# Side-chain swaps in a minibinder against bacterial DNA protection during starvation protein 2

Target, DNA protection during starvation protein 2: MKTDIGIKENDTKVVAGLLNKLLSDENVLYTKVRNAHWNVEGPDFHAQHVFFEELYTELAEIIDEVAERVRAIGHYAVGTMKEFLELTQLTEMKYKKNDSQGLISELLNDYESLIISLREDIKLAEEHNDAGTEDFLVGLLEKHEKNAWMLRSHLR

Starting minibinder: MTPYERLEEILAGMTLDELRALAATVRAKSAAAEAGSDEDDILIRIMYIVKPAKNDQFYQDIREGRL

This is the structural model for those sequences.
């Protein structure tokens, strides 16, 4: 059954492309945060182990919401590791010392990259007549900005 | 002009398909290299330049109607 929600297919195709790229970024970020959760070492281990768990738990919810938004506007979500790596702007975890400061610094860079891209995604969703996706993305932007602040507060 | 500035200029002229292929090649070479080696470190640095270029081209393609 075709989706008929008052948005032209050329527009929903563009918005689905934005969302699938975002979905790929969120999945790669999720995996990097889980890596940090497993592998962090140091005197702040317990605090960071819990903090990283809070981050990836929220990312799991965001991942589901982004994928379902792709479906809601009539397109299929990407869902393979190959697709995530192809579409993502992020680089897989390369920090190797396992101290919290280095792990947090790499994750902060990733969160900030997503924040910058989300601002462009919001503009493009509006330009393609998808107010629902625009509003959804603003909500994600705010969540990521809050968590970027939380990460940044660990770095002097 | 630094070597990294020259690389960025070259990447700016590449298509999204070319950038995706380059990123895949750099990733494969990094995976084959000895972890922590000088070769691996260089490939990681290259990836940190290629990924933003790929991202920029993605948005440019959308703005210019190439999807």

All structures and binding outcomes below were predicted computationally, and none was measured.

(1) In predicted binding, D40Y/Y48K made the binder inferior to the running best, at this point the starting design. Y48, on the binder's third helix, had rested against target T91 and hydrogen-bonded to target E106, whereas K48 held neither. Y40 gained a hydrogen bond to the target's K94 backbone, which apparently did not compensate. Neither swap was kept.

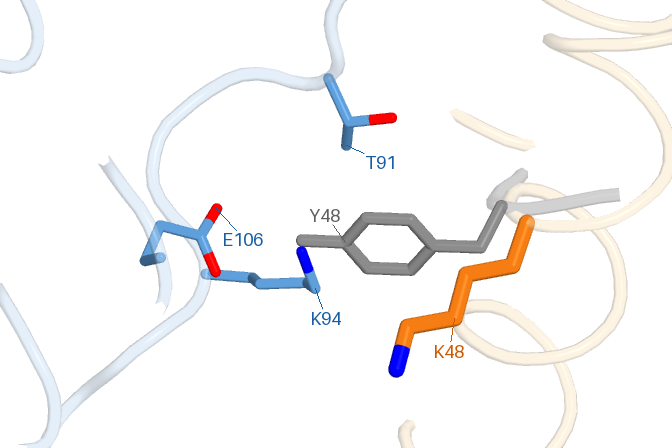
Y48K near target T91, K94 and E106, with the old side chain in gray, the new one in orange and target residues in blue. The close-ups each come from a single predicted structure, whose polar contacts are dashed; the discussion ignores those that don't recur across predictions.

(2) The R27Y/A35D variant showed reduced predicted binding and was dropped. R27, on the binder's second helix, had leaned on target L85 and formed a salt bridge with E92. Tyrosine lay against target T91 and E92 but had no charge to offer. Loop residue D35 met target K96 and S30 bonded to target K94, while K51 lost its hydrogen bond to the target's L85 backbone.

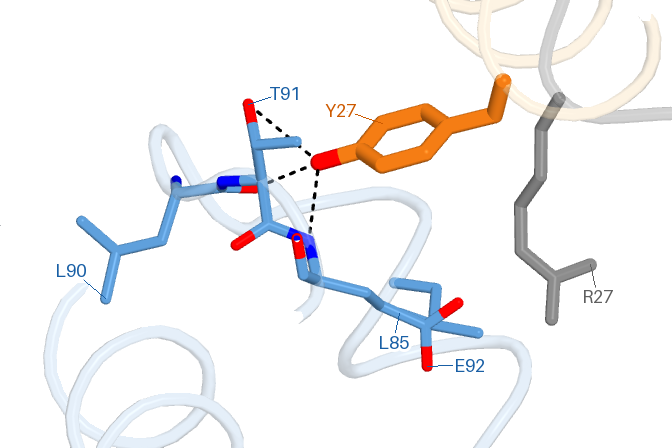
R27Y beside target L85, L90, T91 and E92.

(3) With R20F/R63K, computed binding fell sharply, and the pair was discarded. F20 lost arginine's contact with target E86. On the third helix, R63 had bridged target E120 and E127 while covering L124; lysine, with its smaller charged group, kept only E120. Binder K51 and K54 also lost hydrogen bonds to the target backbone, so the cost may have been spread widely.

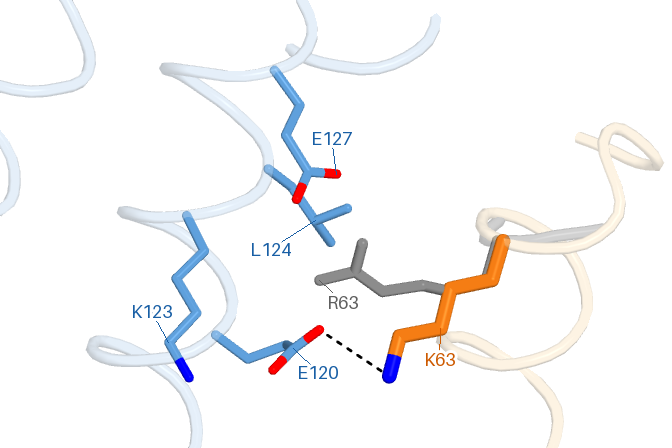
R63K with target E120, K123, L124 and E127.

(4) After N55H/F58Q/Y59L/R63M, the binder was predicted to bind far more loosely, and it was set aside. No reliable bound arrangement emerged. These third-helix swaps removed N55's hydrogen bonds to target K21, Q89 and S117, F58's ring against target L18 and K21, Y59's hydrogen bonds to target K21 and D121, and R63's salt bridges. Their individual costs could not be separated.

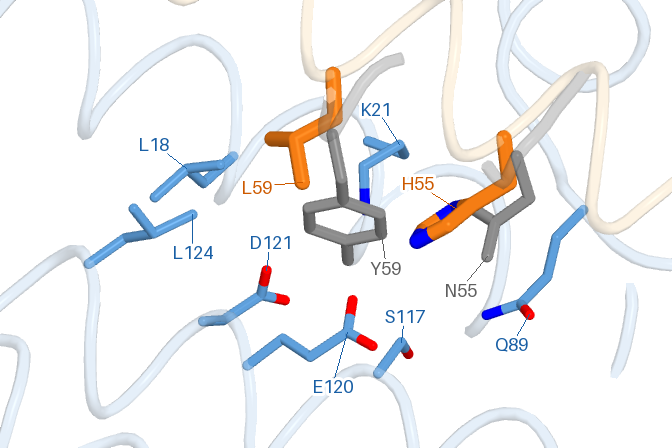
Y59L and N55H among target L18, K21, Q89, S117, E120, D121 and L124.

(5) Incorporating G36S/N55Y was predicted to reduce affinity greatly, and the running best stood. The variant could not be placed on the target with confidence. Loop residue G36 had only grazed target K96, making N55 the likelier cause: its compact amide can both donate and accept hydrogen bonds among target K21, Q89 and S117, where a tyrosine ring probably fitted poorly.

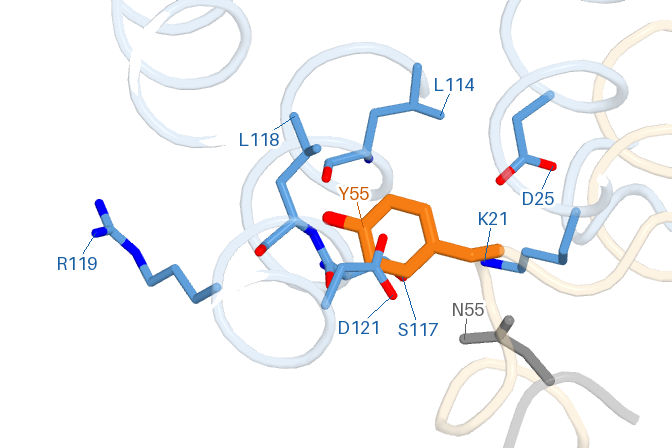
N55Y, laid onto the earlier design's pose, near target K21, D25, L114, S117, L118, R119 and D121.

(6) The set A35K/L67Q matched the running best in the prediction and was not adopted. Both binder positions lay in loops. K35 made no lasting contact, and the terminal residue exchanged its contact with target K13 for a faint one with V14. Binder D41 gained a salt bridge to target K96, with no net benefit.

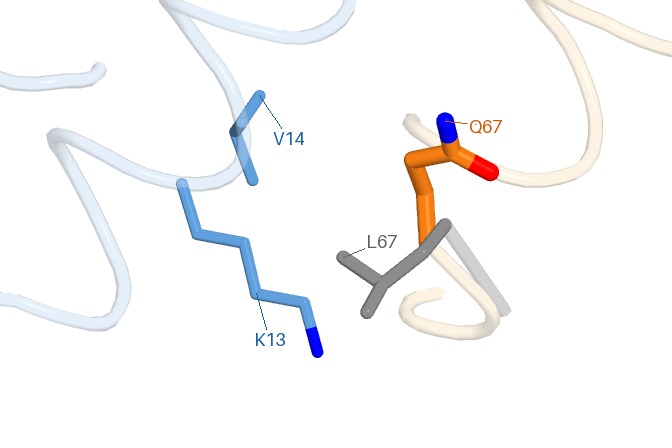
L67Q next to target K13 and V14.

(7) In modelled binding, D40Y/K51N made the binder superior, and the variant became the running best. K51, on the third helix, had hydrogen-bonded to the target backbone at L85, T88 and L90. The shorter asparagine kept the L90 bond and added one to target T91, while binder K54 took over the L85 backbone. Y40 had no persistent contact, which suggested, without proving, that the gain came from this rearranged polar network.

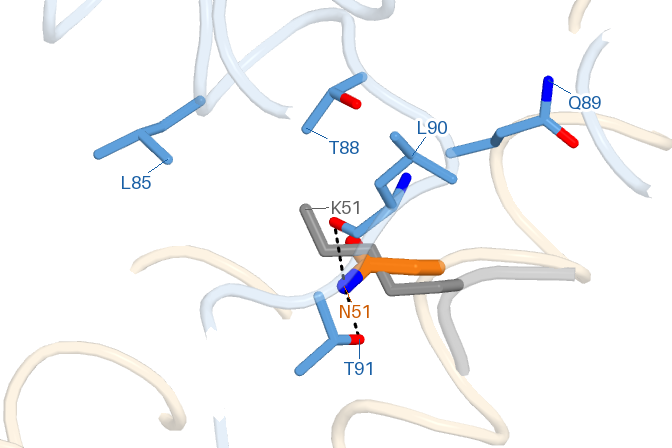
K51N against target L85, T88, Q89, L90 and T91.

(8) The M47L/Y59S variant showed greatly reduced predicted binding and was rejected. No dependable complex was obtained. M47 had only brushed target T91, but Y59 had spread across target K21, S117, E120, D121 and L124, hydrogen-bonding to D121. Serine retained a hydroxyl without the ring's reach or surface, which probably explained much of the loss.

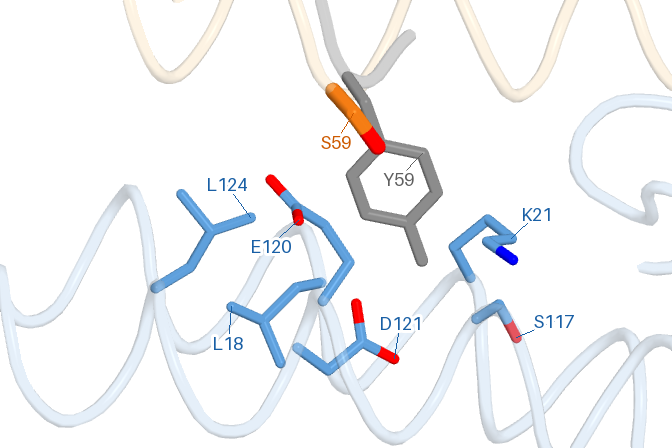
Y59S facing target L18, K21, S117, E120, D121 and L124.

(9) With S30A/Y48K, computed binding rose, and both swaps were carried forward. K48 stayed against target T91 and replaced tyrosine's hydrogen bond to target E106 with a salt bridge. A30, on the second helix, only skimmed target K94, but the nearby binder backbone at A31 and A33 now bonded to that lysine, and A35 settled against it. Y48K had made no such bridge in the first variant, so its value seemed to depend on the surrounding sequence.

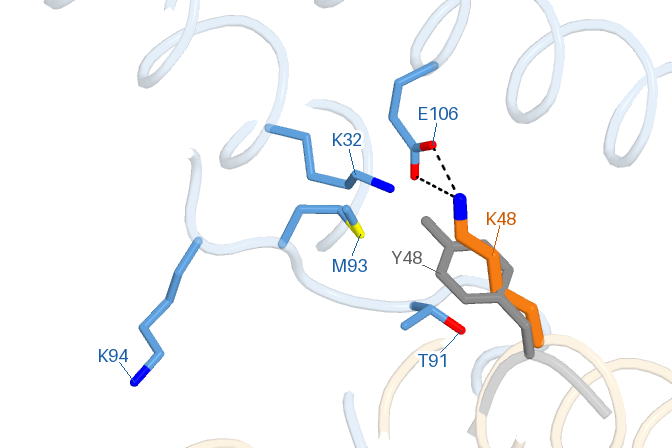
Y48K with target K32, T91, M93, K94 and E106.

(10) After A31V/Y59K, the binder was expected to bind much more loosely, and neither swap was retained. Its position on the target became uncertain. A31 had bonded to target K94 through its backbone, which valine could in principle still do. Lysine at 59 might have paired with target E120 or D121, but it lacked the flat ring that had covered target L18 and L124, and it brought positive charge near target K21.

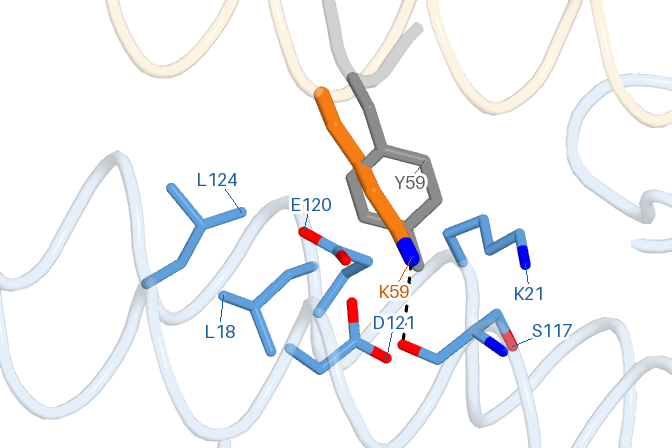
Y59K amid target L18, K21, S117, E120, D121 and L124.

(11) Incorporating N51Q/R63Y was not expected to alter affinity appreciably, and the running best stayed. Q51 kept the bond to the target's L90 backbone and exchanged the T91 bond for one to the T88 backbone. Y63 replaced a salt bridge to target E120 with a hydrogen bond and lay against L124. Binder K54 and Y59 lost bonds to target L85 and K21, respectively, so gains and losses may have cancelled.

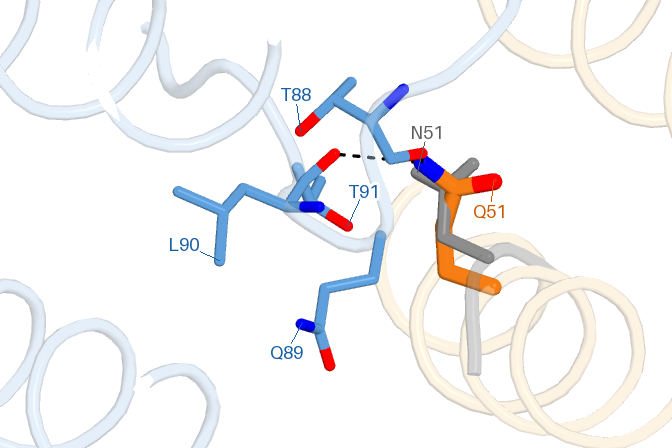
N51Q alongside target T88, Q89, L90 and T91.

(12) The set T2N/E9V stood level with the running best in the prediction and was not taken up. These positions, in the binder's opening loop and first helix, did not engage the target before or after, consistent with the unchanged outcome.

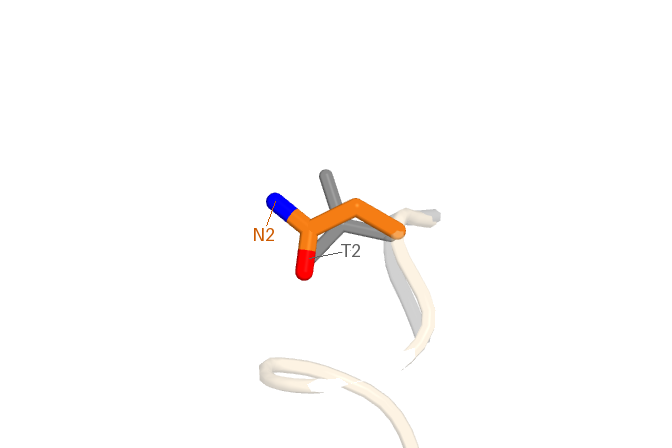
T2N, with no target residue close enough to be drawn.

(13) In predicted binding, F58L/L67V made the binder far inferior to the running best, and it was abandoned. No convincing binding mode was found. L67 had hardly reached target V14, whereas F58 had lain against target L18 and K21. Leucine preserved hydrophobicity, so the size and shape of the ring probably mattered, although the swap was not tested alone.

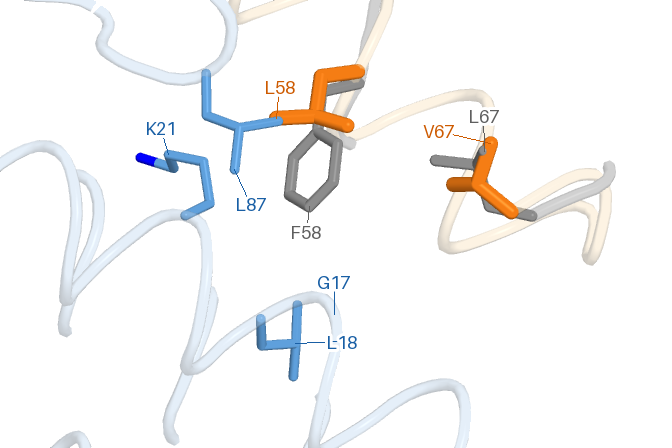
F58L and L67V, laid onto the earlier design's pose, near target G17, L18, K21 and L87.

(14) The R27K/A30S/A33P/N51L variant showed much lower predicted binding and was not kept. L51 still fitted against target Q89, L90 and T91 but could not make asparagine's hydrogen bonds. K27 lost touch with target L85. The hold on target K94 through binder A31, A33, A35 and Y40 came apart, perhaps because proline constrained the loop. A new bond from Y40 to the target's M93 backbone did not make up for this.

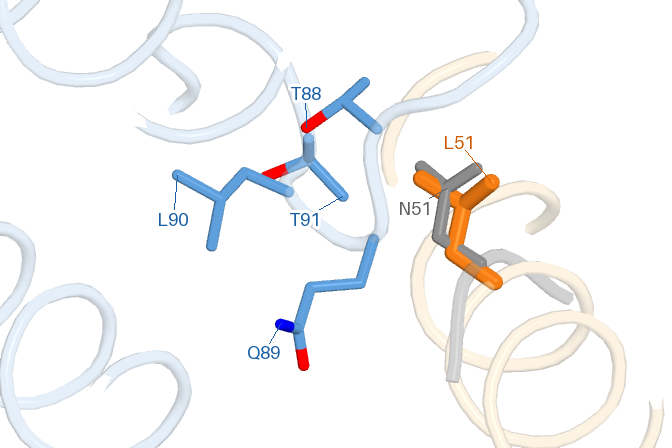
N51L beside target T88, Q89, L90 and T91.

(15) With T2N/E9V/T25E/M47Q, computed binding went up, and all four swaps entered the running best. Q47, on the third helix, sat against target T91, which methionine had only brushed. The other positions stayed clear of the target. T2N/E9V had been neutral on the same background, so M47Q was the most plausible source, though an indirect effect of T25E on the second helix could not be excluded.

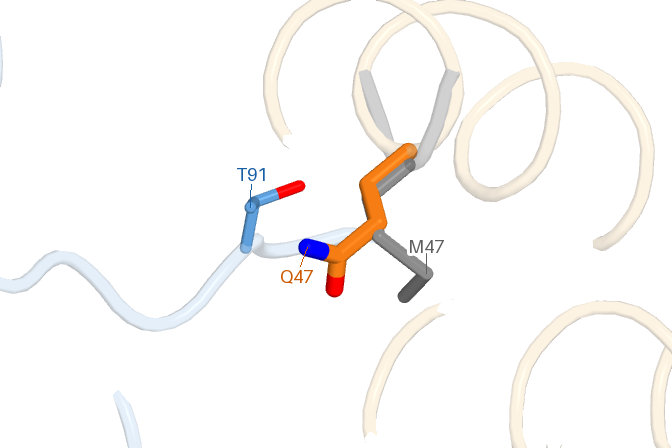
M47Q next to target T91.

(16) After Y40Q/R63Y, the binder was predicted to bind more loosely, and the pair was dropped. Y40 had lain along target K94 and bonded to its backbone. Q40 scarcely reached it, and binder A31, A33 and A35 also let go, although binder D41 paired with target K96. Y63 traded salt bridges with target E120 and E127 for a hydrogen bond to E120. R63Y had appeared in a neutral variant earlier, so Y40Q was the stronger suspect.

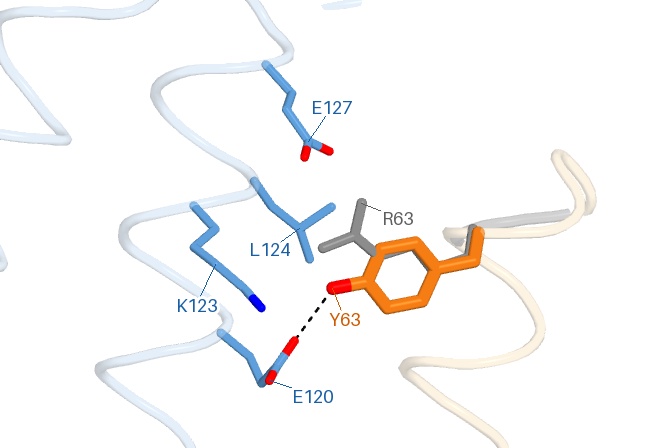
R63Y near target E120, K123, L124 and E127.

(17) Incorporating R27Y/I44L/Q47E/I62E was predicted to reduce affinity severely, and the variant was discarded. The binder shifted on the target and released K94. Y27 moved from target L85 to the area around D121, L44 left target M93, and E47 paired with target K21. I62 had covered target L18 and L124, a nonpolar patch probably ill suited to glutamate, and E62 bonded to target S105 instead.

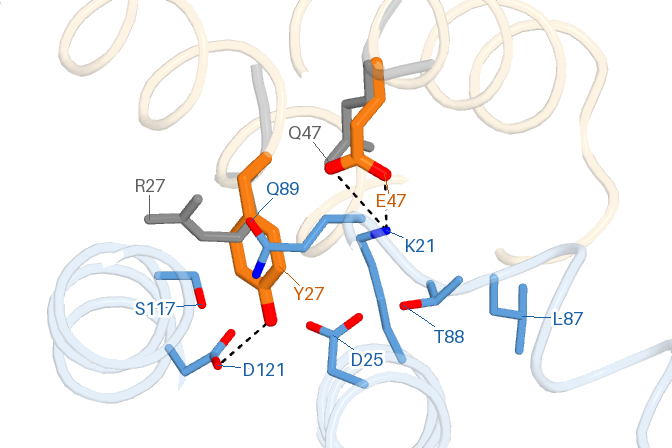
R27Y and Q47E, with the old binder laid onto the new pose, near target K21, D25, L87, T88, Q89, S117 and D121.

(18) The set K48G/P52K/N55D/Y59F fell far short of the running best in the prediction and was rejected. No trustworthy complex resulted. Glycine removed the salt bridge to target E106, aspartate lacked N55's hydrogen-bond donor, and phenylalanine lacked the hydroxyl with which Y59 had bonded to target D121. P52 had only grazed target Q89. Any of these third-helix swaps could have contributed.

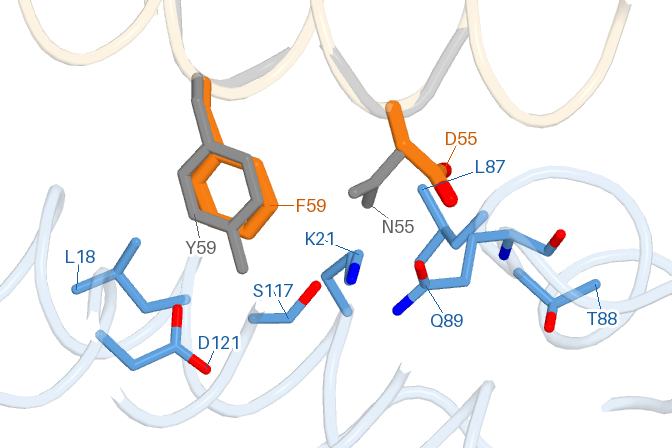
Y59F and N55D, laid onto the earlier design's pose, near target L18, K21, L87, T88, Q89, S117 and D121.

The best design overall was variant 15, carrying T2N/E9V/T25E/S30A/D40Y/M47Q/Y48K/K51N. It had a confidently modelled interface and was predicted to bind far better than the start.

Final minibinder: MNPYERLEVILAGMTLDELRALAAEVRAKAAAAEAGSDEYDILIRIQKIVNPAKNDQFYQDIREGRL

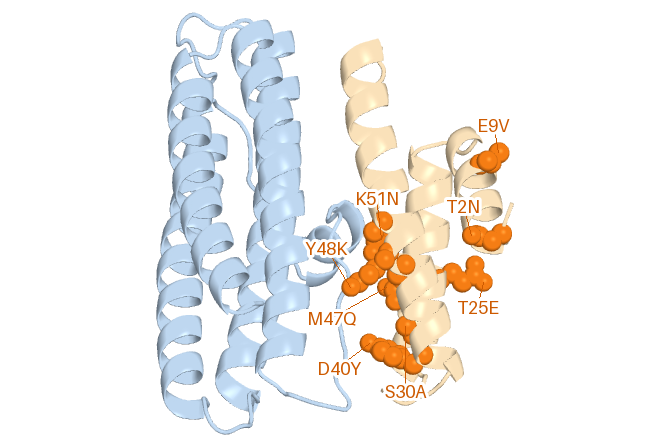
The whole final complex, with the target in pale blue, the binder in pale orange and side chains that differ from the start as orange spheres.

The predictions favored an interface carried mainly by the binder's third helix. Against the target helices, they favored asparagine at 55 to bond with target K21, Q89 and S117, phenylalanine at 58 over target L18 and K21, and tyrosine at 59 to cover the adjoining surface and bond to target D121. Nonpolar I62 suited target L18 and L124. R63 complemented target E120 and E127, though tyrosine was tolerated there in one combination.

Along the target loop, the predictions favored polar side chains: an amide at 51 and lysine at 54 to bond with the target backbone, glutamine at 47 against target T91, and, in the later background, lysine at 48 to pair with target E106. Target K94 was best held by Y40 together with the alanine-rich binder stretch from 30 to 35, while R20 and R27 rested against target E86 and L85.

The predictions argued most strongly against replacing binder N55, F58 or Y59, since every variant that did so lost a credible complex. They also disfavored variants with leucine at 51, glutamate at 62, proline at 33 or a replacement for R20 or R27. Because swaps always came in combination, these preferences for individual positions remained inferences.